Designing a minibinder against a glutamine amidotransferase domain

The site on this glutamine amidotransferase domain-containing protein from Alphaproteobacteria posed a problem of mixed chemistry. Greasy side chains lay among acids, bases and exposed loop backbone, so a binder had to cover nonpolar surface without stranding polar groups away from water. All structures and binding effects here were computed, and none was tested by experiment.

Target sequence: MHILYLVNALDSPPGVLLDEATRMGASATQIDTVNGRDMGSGDARGVPEAADDFDALVVLGGVMGVYEADKYPFIEESKRLVRHFHDKGKPVMGVCLGSQIVASAFGAPVYRMKEKLSAQEEWGFVPQTWEPAAADDKLLHDAAPELRTMHWHGDTFDLPAEAVRLSTRETCPNQSFRIGEKTYAFQFHLEVTREILDGWSVFRAKALDVPRAEIEKLIEPQIEASLGAQEEFARRTMRRWMELAQK

Starting 71-residue binder: VRLSFTELFRLFIKIMAKDPDDVSDDDWRELYRALYPDDDDDDGSFEEFLRAARENFDDPDAIEELLRARR

Modelled complex:
């Protein structure tokens, strides 16, 4: 099984989603979408035009907005590739920016939360409500009601017309959805590890112009309470998603 | 030597977690060369990057932008 990863920022590595696939014996191609480089070979390589050489697609996060497609050509290229994987019946998973790219690929608008919602961002391990459709979902049917997932975003999307919403939050209604049987989008960061979160504390502190210790004081209790359960959920979700490629 | 995305992330965090005065030119050169391992920096591209990176050190998004704006 060969999985394509679109990696859109140095601060957004594939984390658990690569680690679990590797543990299961999958091979991977990782594209630096902004620099146009294959991270394995070092060769110049942009976003592939077609799904034919790959079994599944993962689109990772980044700081870009989907509405910045004029500045970032990979955005429109990624939307086309999402459609190609979907139309070929191959699994797609979008995470954070990647989820917004999936939503846009299916015609839904993507915008800053502050344009339509009272909350301007989501940050930290927060709960979400699993929709009734999640109880019958091949990936999510046993997601714990008390699960807290890591969020860090200021953009969101309307739900695509073809989508089945799988989770929601009062402050940001569209959290997770599926299109068809094999195309998934998660607003939260399914991929995070302890190492990623420690690094993000540095970036968050700089973005807010506060000492790193103030961010750590807020997030460390949440990591201790919630990361273990999220990592187990992420690994299980990744394994089930990979099984969809074998159908 | 080509680095994985995880290894690039580690280098980036290592730099960004330091006080500005503790970041050496060699720290920045290690990250720059990991991203552009085949680049011959005789054209002053690294020196231009280094100047801008030091000016924008408090803004990690600006640093990522500089790393991507290779000419």
């Amino acid at each position: 099984m060969h999985i394509l990863y679109l990696v859109n920022a140095l601060d957004s590595p594939p984390g658990v989603l690569l680690d679990e696939a590797t543990r299961m014996g999958a091979s991977a191609t990782q594209i630096d979408t902004v620099n146009g480089r294959d991270m394995g070979s070092g060769d110049a390589r942009g976003v592939p035009e077609a799904a034919d050489d790959f079994d599944a697609l993962v689109v990772l996060g980044g700081v870009m907005g989907v509405y910045e497609a004029d500045k970032y050509p990979f955005i429109e290229e990624s939307k086309r590739l999402v459609r190609h994987f979907h139309d070929k019946g191959k699994p797609v998973m979008g995470v954070c920016l990647g989820s917004q790219i999936v939503a846009s690929a299916f015609g839904a608008p993507v915008y800053r939360m502050k344009e339509k919602l009272s909350a301007q961002e989501e940050w930290g391990f927060v709960p979400q409500t699993w929709e009734p459709a999640a109880a019958d979902d091949k990936l999510l049917h046993d997601a714990a009601p008390e699960l807290r997932t890591m969020h860090w975003h200021g953009d969101t999307f309307d739900l695509p017309a073809e989508a089945v919403r799988l989770s929601t939050r009062e402050t940001c209604p569209n959290q997770s959805f599926r299109i068809g049987e094999k195309t998934y989008a998660f607003q939260f960061h399914l991929e995070v590890t302890r190492e990623i979160l420690d690094g993000w504390s540095v970036f968050r502190a700089k973005a807010l112009d506060v000492p790193r210790a103030e961010i750590e004081k807020l997030i460390e209790p949440q990591i201790e309470a919630s990361l273990g359960a999220q990592e187990e959920f992420a690994r299980r979700t990744m394994r089930r998603w990979m099984e969809l490629a074998q159908k | 030597v080509r680095l994985s995305f995880t290894e690039l992330f580690r280098l980036f965090i290592k730099i960004m977690a330091k006080d500005p005065d503790d970041v050496s030119d060699d720290d920045w050169r290690e990250l720059y060369r990991a991203l552009y391992p085949d680049d011959d920096d005789d054209d002053g591209s690294f020196e231009e990057f280094l100047r801008a990176a030091r000016e924008n050190f408090d803004d990690p998004d600006a640093i990522e932008e500089l790393l991507r704006a290779r000419r």

Each candidate was compared with the parent, the best design up to that point. Mutations were always in the binder, and target residues are labelled as such.

The first candidate changed F to H at position 5, D to E at 58, E to L at 64 and R to E at 68. F5, in the first helix, had covered target V7, D32 and M39, and D58 had paired with target K206. E64 and R68 had hydrogen-bonded to the backbone of the target loop from N8 to D11. With these installed, the binder was predicted to be far inferior. H5 found backbone hydrogen bonds and E58 kept the salt bridge, but L64 and E68 lost their hydrogen bonds, and L8 and L35 left target L10. Uncovering that leucine may have contributed.

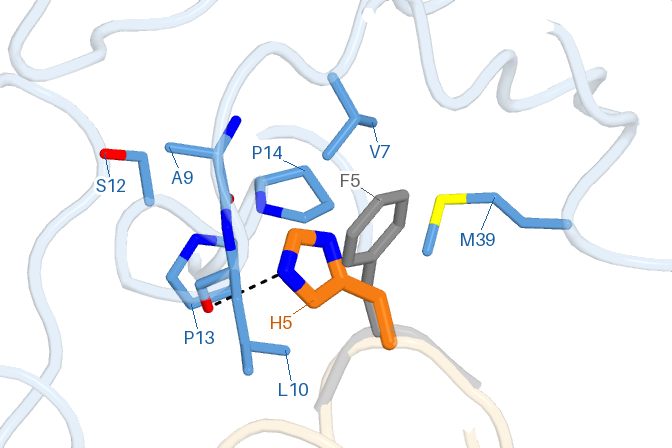
F to H at position 5 near target V7, A9, L10, P13 and M39, with the old side chain gray, the new one orange and target residues blue. Throughout, dashed lines are the polar contacts of just the one model drawn; the text counts only contacts that most of the models share.

Next came R to H at position 10 and F to W at 57. R10 had formed a salt bridge with target E195, while F57 had grazed target K206. Modelled recognition deteriorated sharply, and no reliable pose emerged. Histidine, shorter and mostly neutral, would replace that ion pair poorly, though the bulky tryptophan could also have mattered.

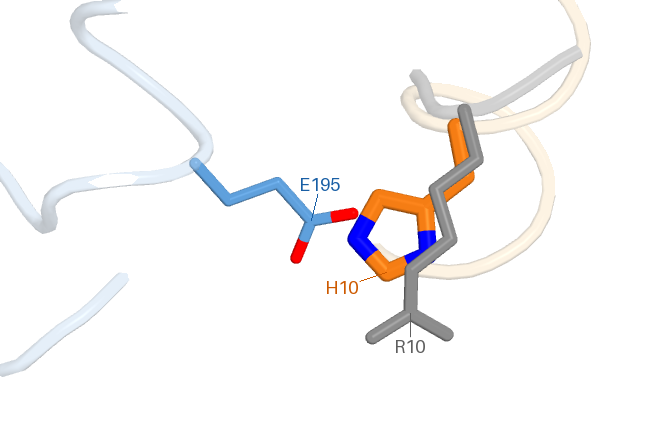
R to H at position 10, with target E195.

Another candidate combined F to D at position 12 with R to E at 68. F12 had rested against target L10 and F203, and R68 against target A9 and V34. Predicted affinity fell steeply, leaving the binder's placement uncertain. Burying a carboxylate between two hydrophobic side chains would plausibly be costly.

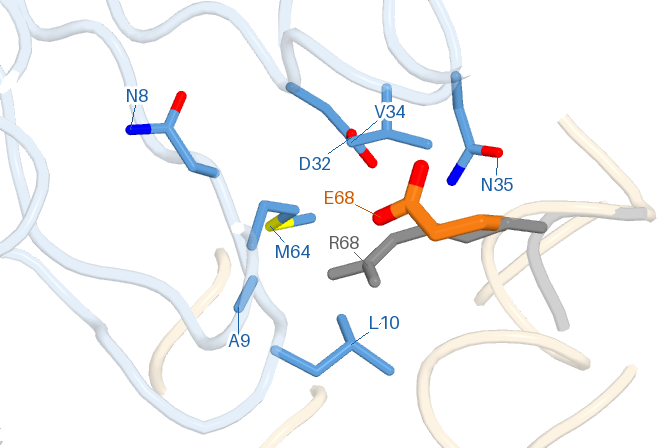
R to E at position 68, overlaid on the earlier design's pose, with target N8, A9, L10, V34 and N35.

A to G at position 17 came with D to E at 58, P to Q at 60 and E to L at 64. A17 had touched target V202, D58 target K206, P60 target F203 and K206, and E64 target A9 through D11. The set greatly weakened computed binding, and the complex could not be modelled reliably. Adding glycine and removing proline may have loosened the helices.

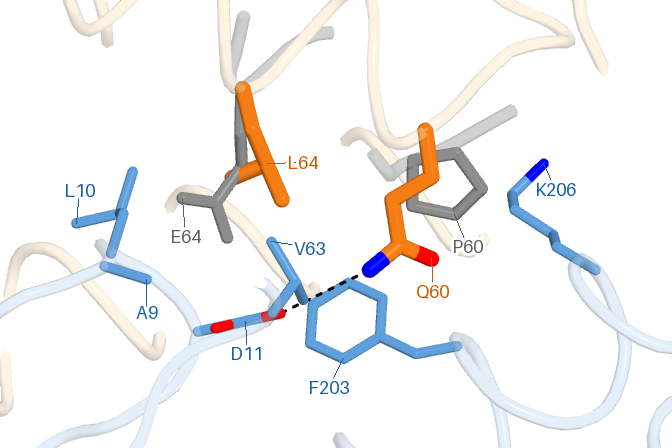
E to L at position 64 and P to Q at 60, with target A9, L10, D11, F203 and K206.

The following mutations were F to H at position 9, L to F at 35, Y to N at 36 and R to N at 68. F9 had nestled among target D11, P13, I196, G199 and W200. L35 had touched target L10, Y36 had brushed target N35 and R37, and R68 had met target A9 and V34. The prediction was strongly affinity-reducing, with no trustworthy arrangement. A polar ring in the largely nonpolar pocket around F9 was one plausible cause.

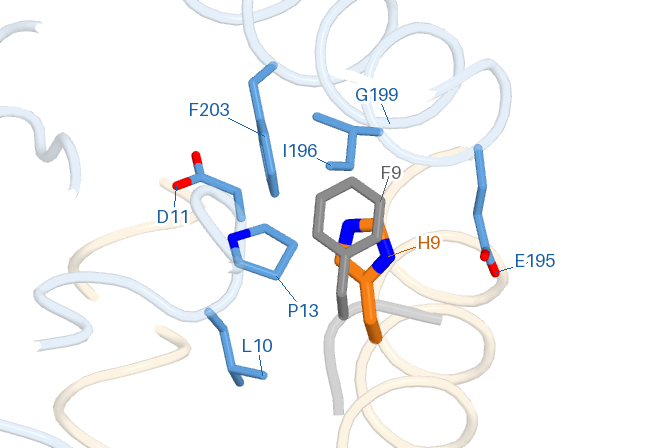
F to H at position 9, with target P13, I196, G199 and F203.

R to Y at position 2 was joined by L to A at 3, I to V at 13 and R to A at 68. R2 had contacted target S41 and G42, L3 had skimmed target M39, I13 had covered target G199 and F203, and R68 had bonded to target N8. The resulting binder was predicted to be superior and became the parent. Y2 also reached target R37, A3 and V13 kept the old contacts, and A68 retained target V34. F9 gained target F203, perhaps because the smaller valine let the helix settle.

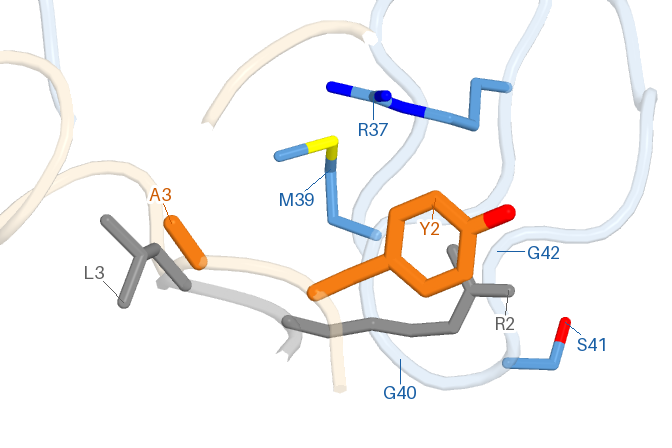
R to Y at position 2 and L to A at 3, with target R37, M39, S41 and G42.

The next candidate changed F to D at position 57 and D to W at 58. In the parent, loop residue F57 lay against target K206, while D58 lightly touched target K206 and A207. Recognition was expected to deteriorate. Neither replacement held a steady contact, suggesting that an acid moved one position along could not engage the lysine.

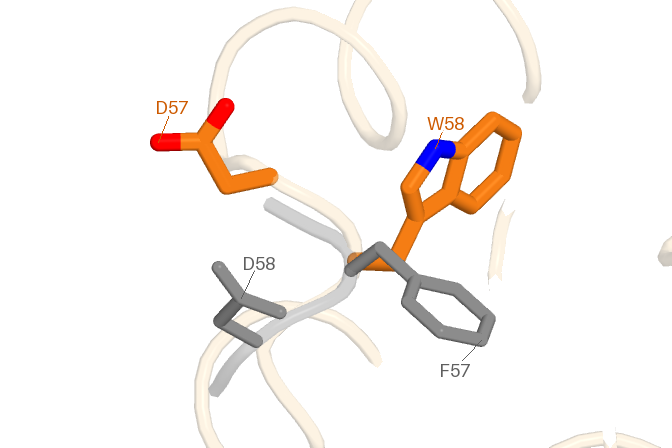
D to W at position 58 and F to D at 57, with the old binder overlaid on the new pose and no target residue near enough to draw.

Y to F at position 2 accompanied M to F at 16, F to I at 57 and P to G at 60. Y2 had met target R37, S41 and G42, while M16, F57 and P60 had gathered around target F203 and K206. Modelled affinity fell. F2 lost target S41, F16 kept only target F203, and I57 and G60 disengaged. Reduced cover of the target's lysine probably contributed.

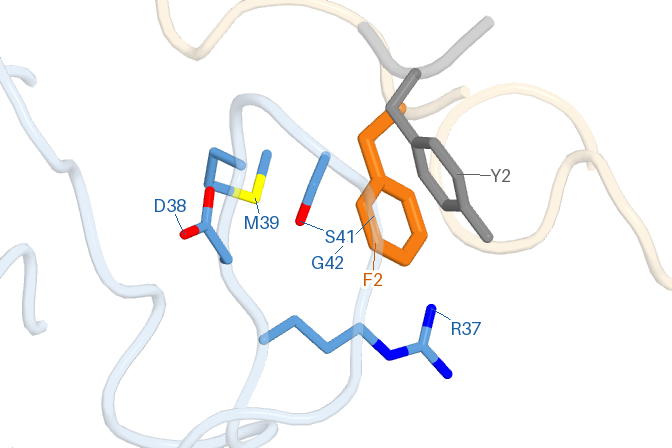
Y to F at position 2, with target R37, S41 and G42.

Then came F to A at position 5, L to K at 35, Y to F at 36 and R to Q at 71. F5 had covered target V7, Q30, D32 and M39. L35 and Y36 had hydrogen-bonded to target R37 and N35, respectively, and R71 had no steady partner. Together these strengthened predicted binding and were carried forward. A5 fitted against target V7, P13 and M39, while F36 and Q71 made only glancing contacts. K35 formed a salt bridge with target D32, as did D38 with target R37. Removing the ring may have freed target D32 for the lysine.

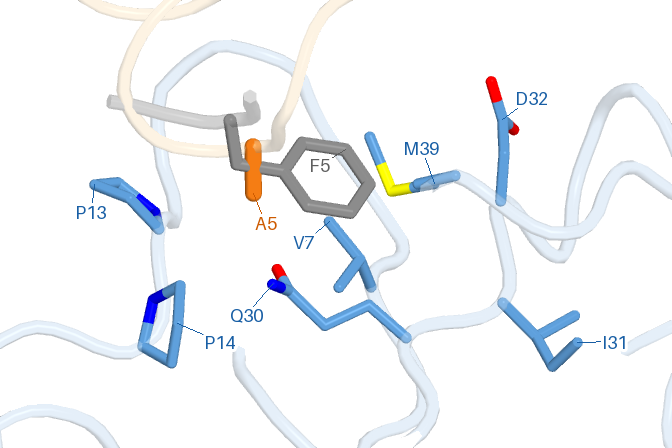
F to A at position 5, with target V7, P13, Q30, D32 and M39.

A to Y at position 5 was paired with F to H at 12. A5 had sat beside target V7, P13 and M39, and F12 had spanned target L10 and F203. The pair was modelled as strongly affinity-reducing. Y5 reached more of the target, including D32, but H12 lost target L10. Crowding at one position or polarity at the other could explain the drop.

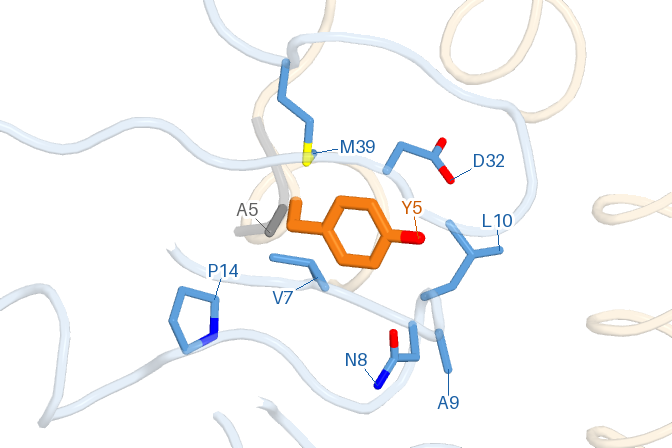
A to Y at position 5, with target V7, A9, L10, D32 and M39.

K to Q at position 18 came with E to M at 64. K18 had scarcely reached target K206. E64 had bonded to the backbone of target L10 and D11, close to the latter's negative charge. With both installed, the binder was predicted to be superior and became the parent. Q18 made no steady contact, M64 lay along target A9, L10 and D11, L31 gained target L10, and D58 paired with target K206 again. Relief of charge repulsion may have helped, although leucine at 64 had also removed the charge in two poorly rated candidates with other mutations.

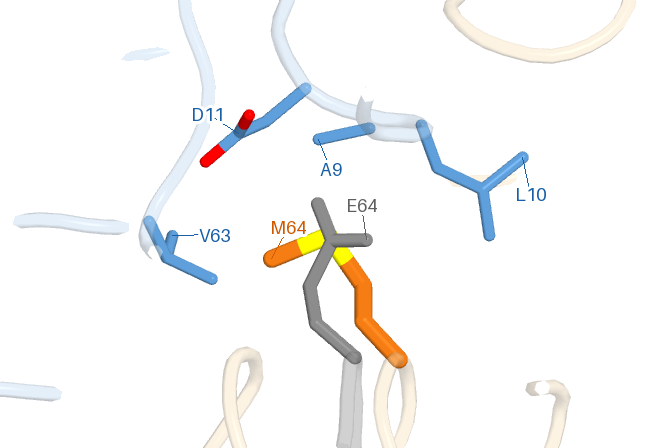
E to M at position 64, with target A9, L10, D11 and V63.

Another set was A to G at position 5, A to K at 17, D to N at 58 and R to L at 70. A5 had touched target V7, P13, Q30 and M39, A17 had met target V202, D58 had paired with target K206, and R70 had been free. Computed recognition deteriorated greatly, and the binder shifted. K17 gained a salt bridge to target D198, but G5 and N58 kept only faint contacts, R10 lost its ion pair and F12 left target L10. The new bridge apparently could not offset those losses.

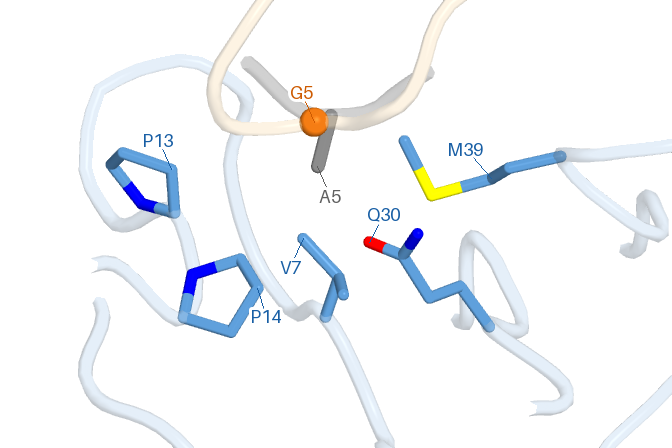
A to G at position 5, with target V7, P13, Q30 and M39.

A to G at position 5 was also combined with F to I at 9, K to W at 35 and L to P at 67. A5 had adjoined target V7, F9 had filled the pocket by target W200, K35 had paired with target D32, and the L67 backbone had bonded to target N35. Expected affinity fell sharply, with no dependable pose. Lost anchors and helix-disrupting residues were both plausible causes.

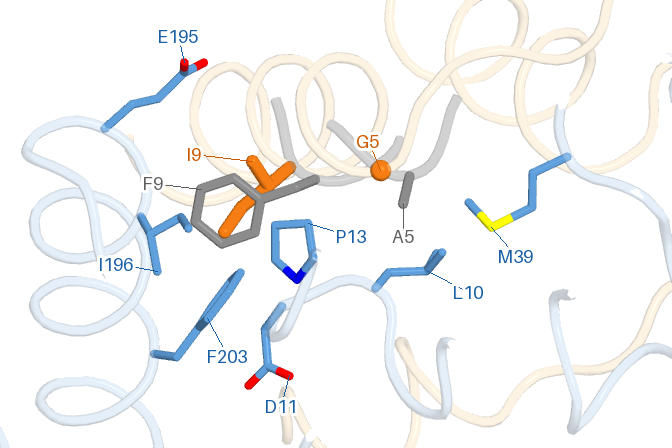
F to I at position 9 and A to G at 5, with target P13, M39, I196 and F203.

A to L at position 5 came with P to V at 60, A to Q at 69 and R to Y at 70. A5 had touched target V7, P13 and M39, P60 target F203 and K206, and A69 target N35, while R70 had no steady partner. These greatly weakened predicted binding. L5 reached further and V60 kept its contacts, but Q69 and Y70 were unengaged, L31 left target L10, and K35 lost its bond to target N35. Leucine may have wedged the surfaces apart.

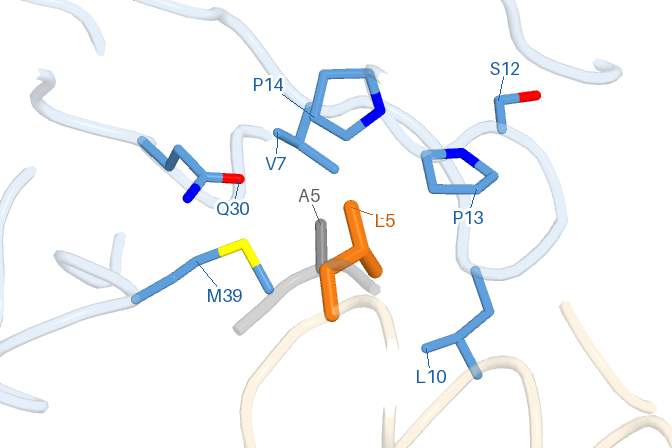
A to L at position 5, with target V7, L10, P13, P14 and M39.

S to A at position 4 was combined with L to I at 8, A to Y at 69 and R to F at 70. S4 had brushed target Q30 and M39, L8 had leaned on target L10, A69 had bonded to target N35, and R70 had been free. The prediction was affinity-reducing. A4 settled against target M39, but I8 only grazed target L10, neither aromatic engaged, and F9 lost target E195 and G199. Isoleucine's branching may have disturbed the helix's fit.

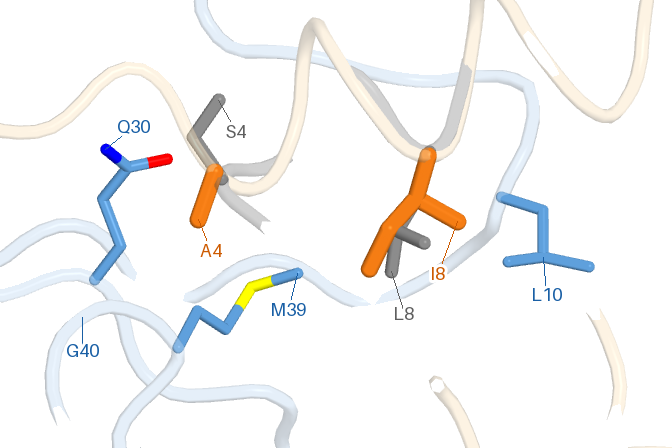
S to A at position 4 and L to I at 8, with target L10, Q30, M39 and G40.

The best design was the parent that gained Q18 and M64. It also retained Y2, A3, A5, V13, K35, F36, A68 and Q71, and was predicted to bind far better than the start, with a confidently modelled interface.

Final sequence: VYASATELFRLFVKIMAQDPDDVSDDDWRELYRAKFPDDDDDDGSFEEFLRAARENFDDPDAIMELLAARQ

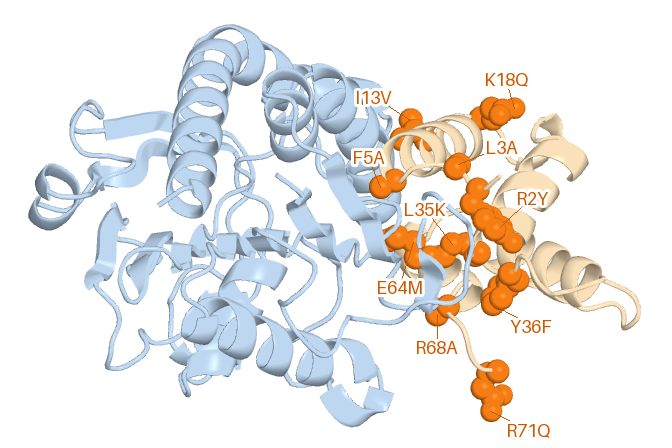
The final complex, with the target pale blue, the binder pale orange and side chains differing from the start as orange spheres.

The predictions favored a nonpolar first helix, with F9 in the pocket by target P13, I196 and W200, L8 and F12 on target L10, and V13 and M16 on target F203. They favored alanine at 5, methionine at 64 beside target D11, and proline at 60 against target F203 and K206. Around this core, they favored complementary charges: R10 with target E195, K35 with target D32, D38 with target R37, D58 with target K206, and E65 with target K71. Things to avoid were polar residues at 9 or 12, glycine or renewed bulk at 5, and large side chains at 69 near target N35. Because every candidate carried several mutations, each preference remained an inference.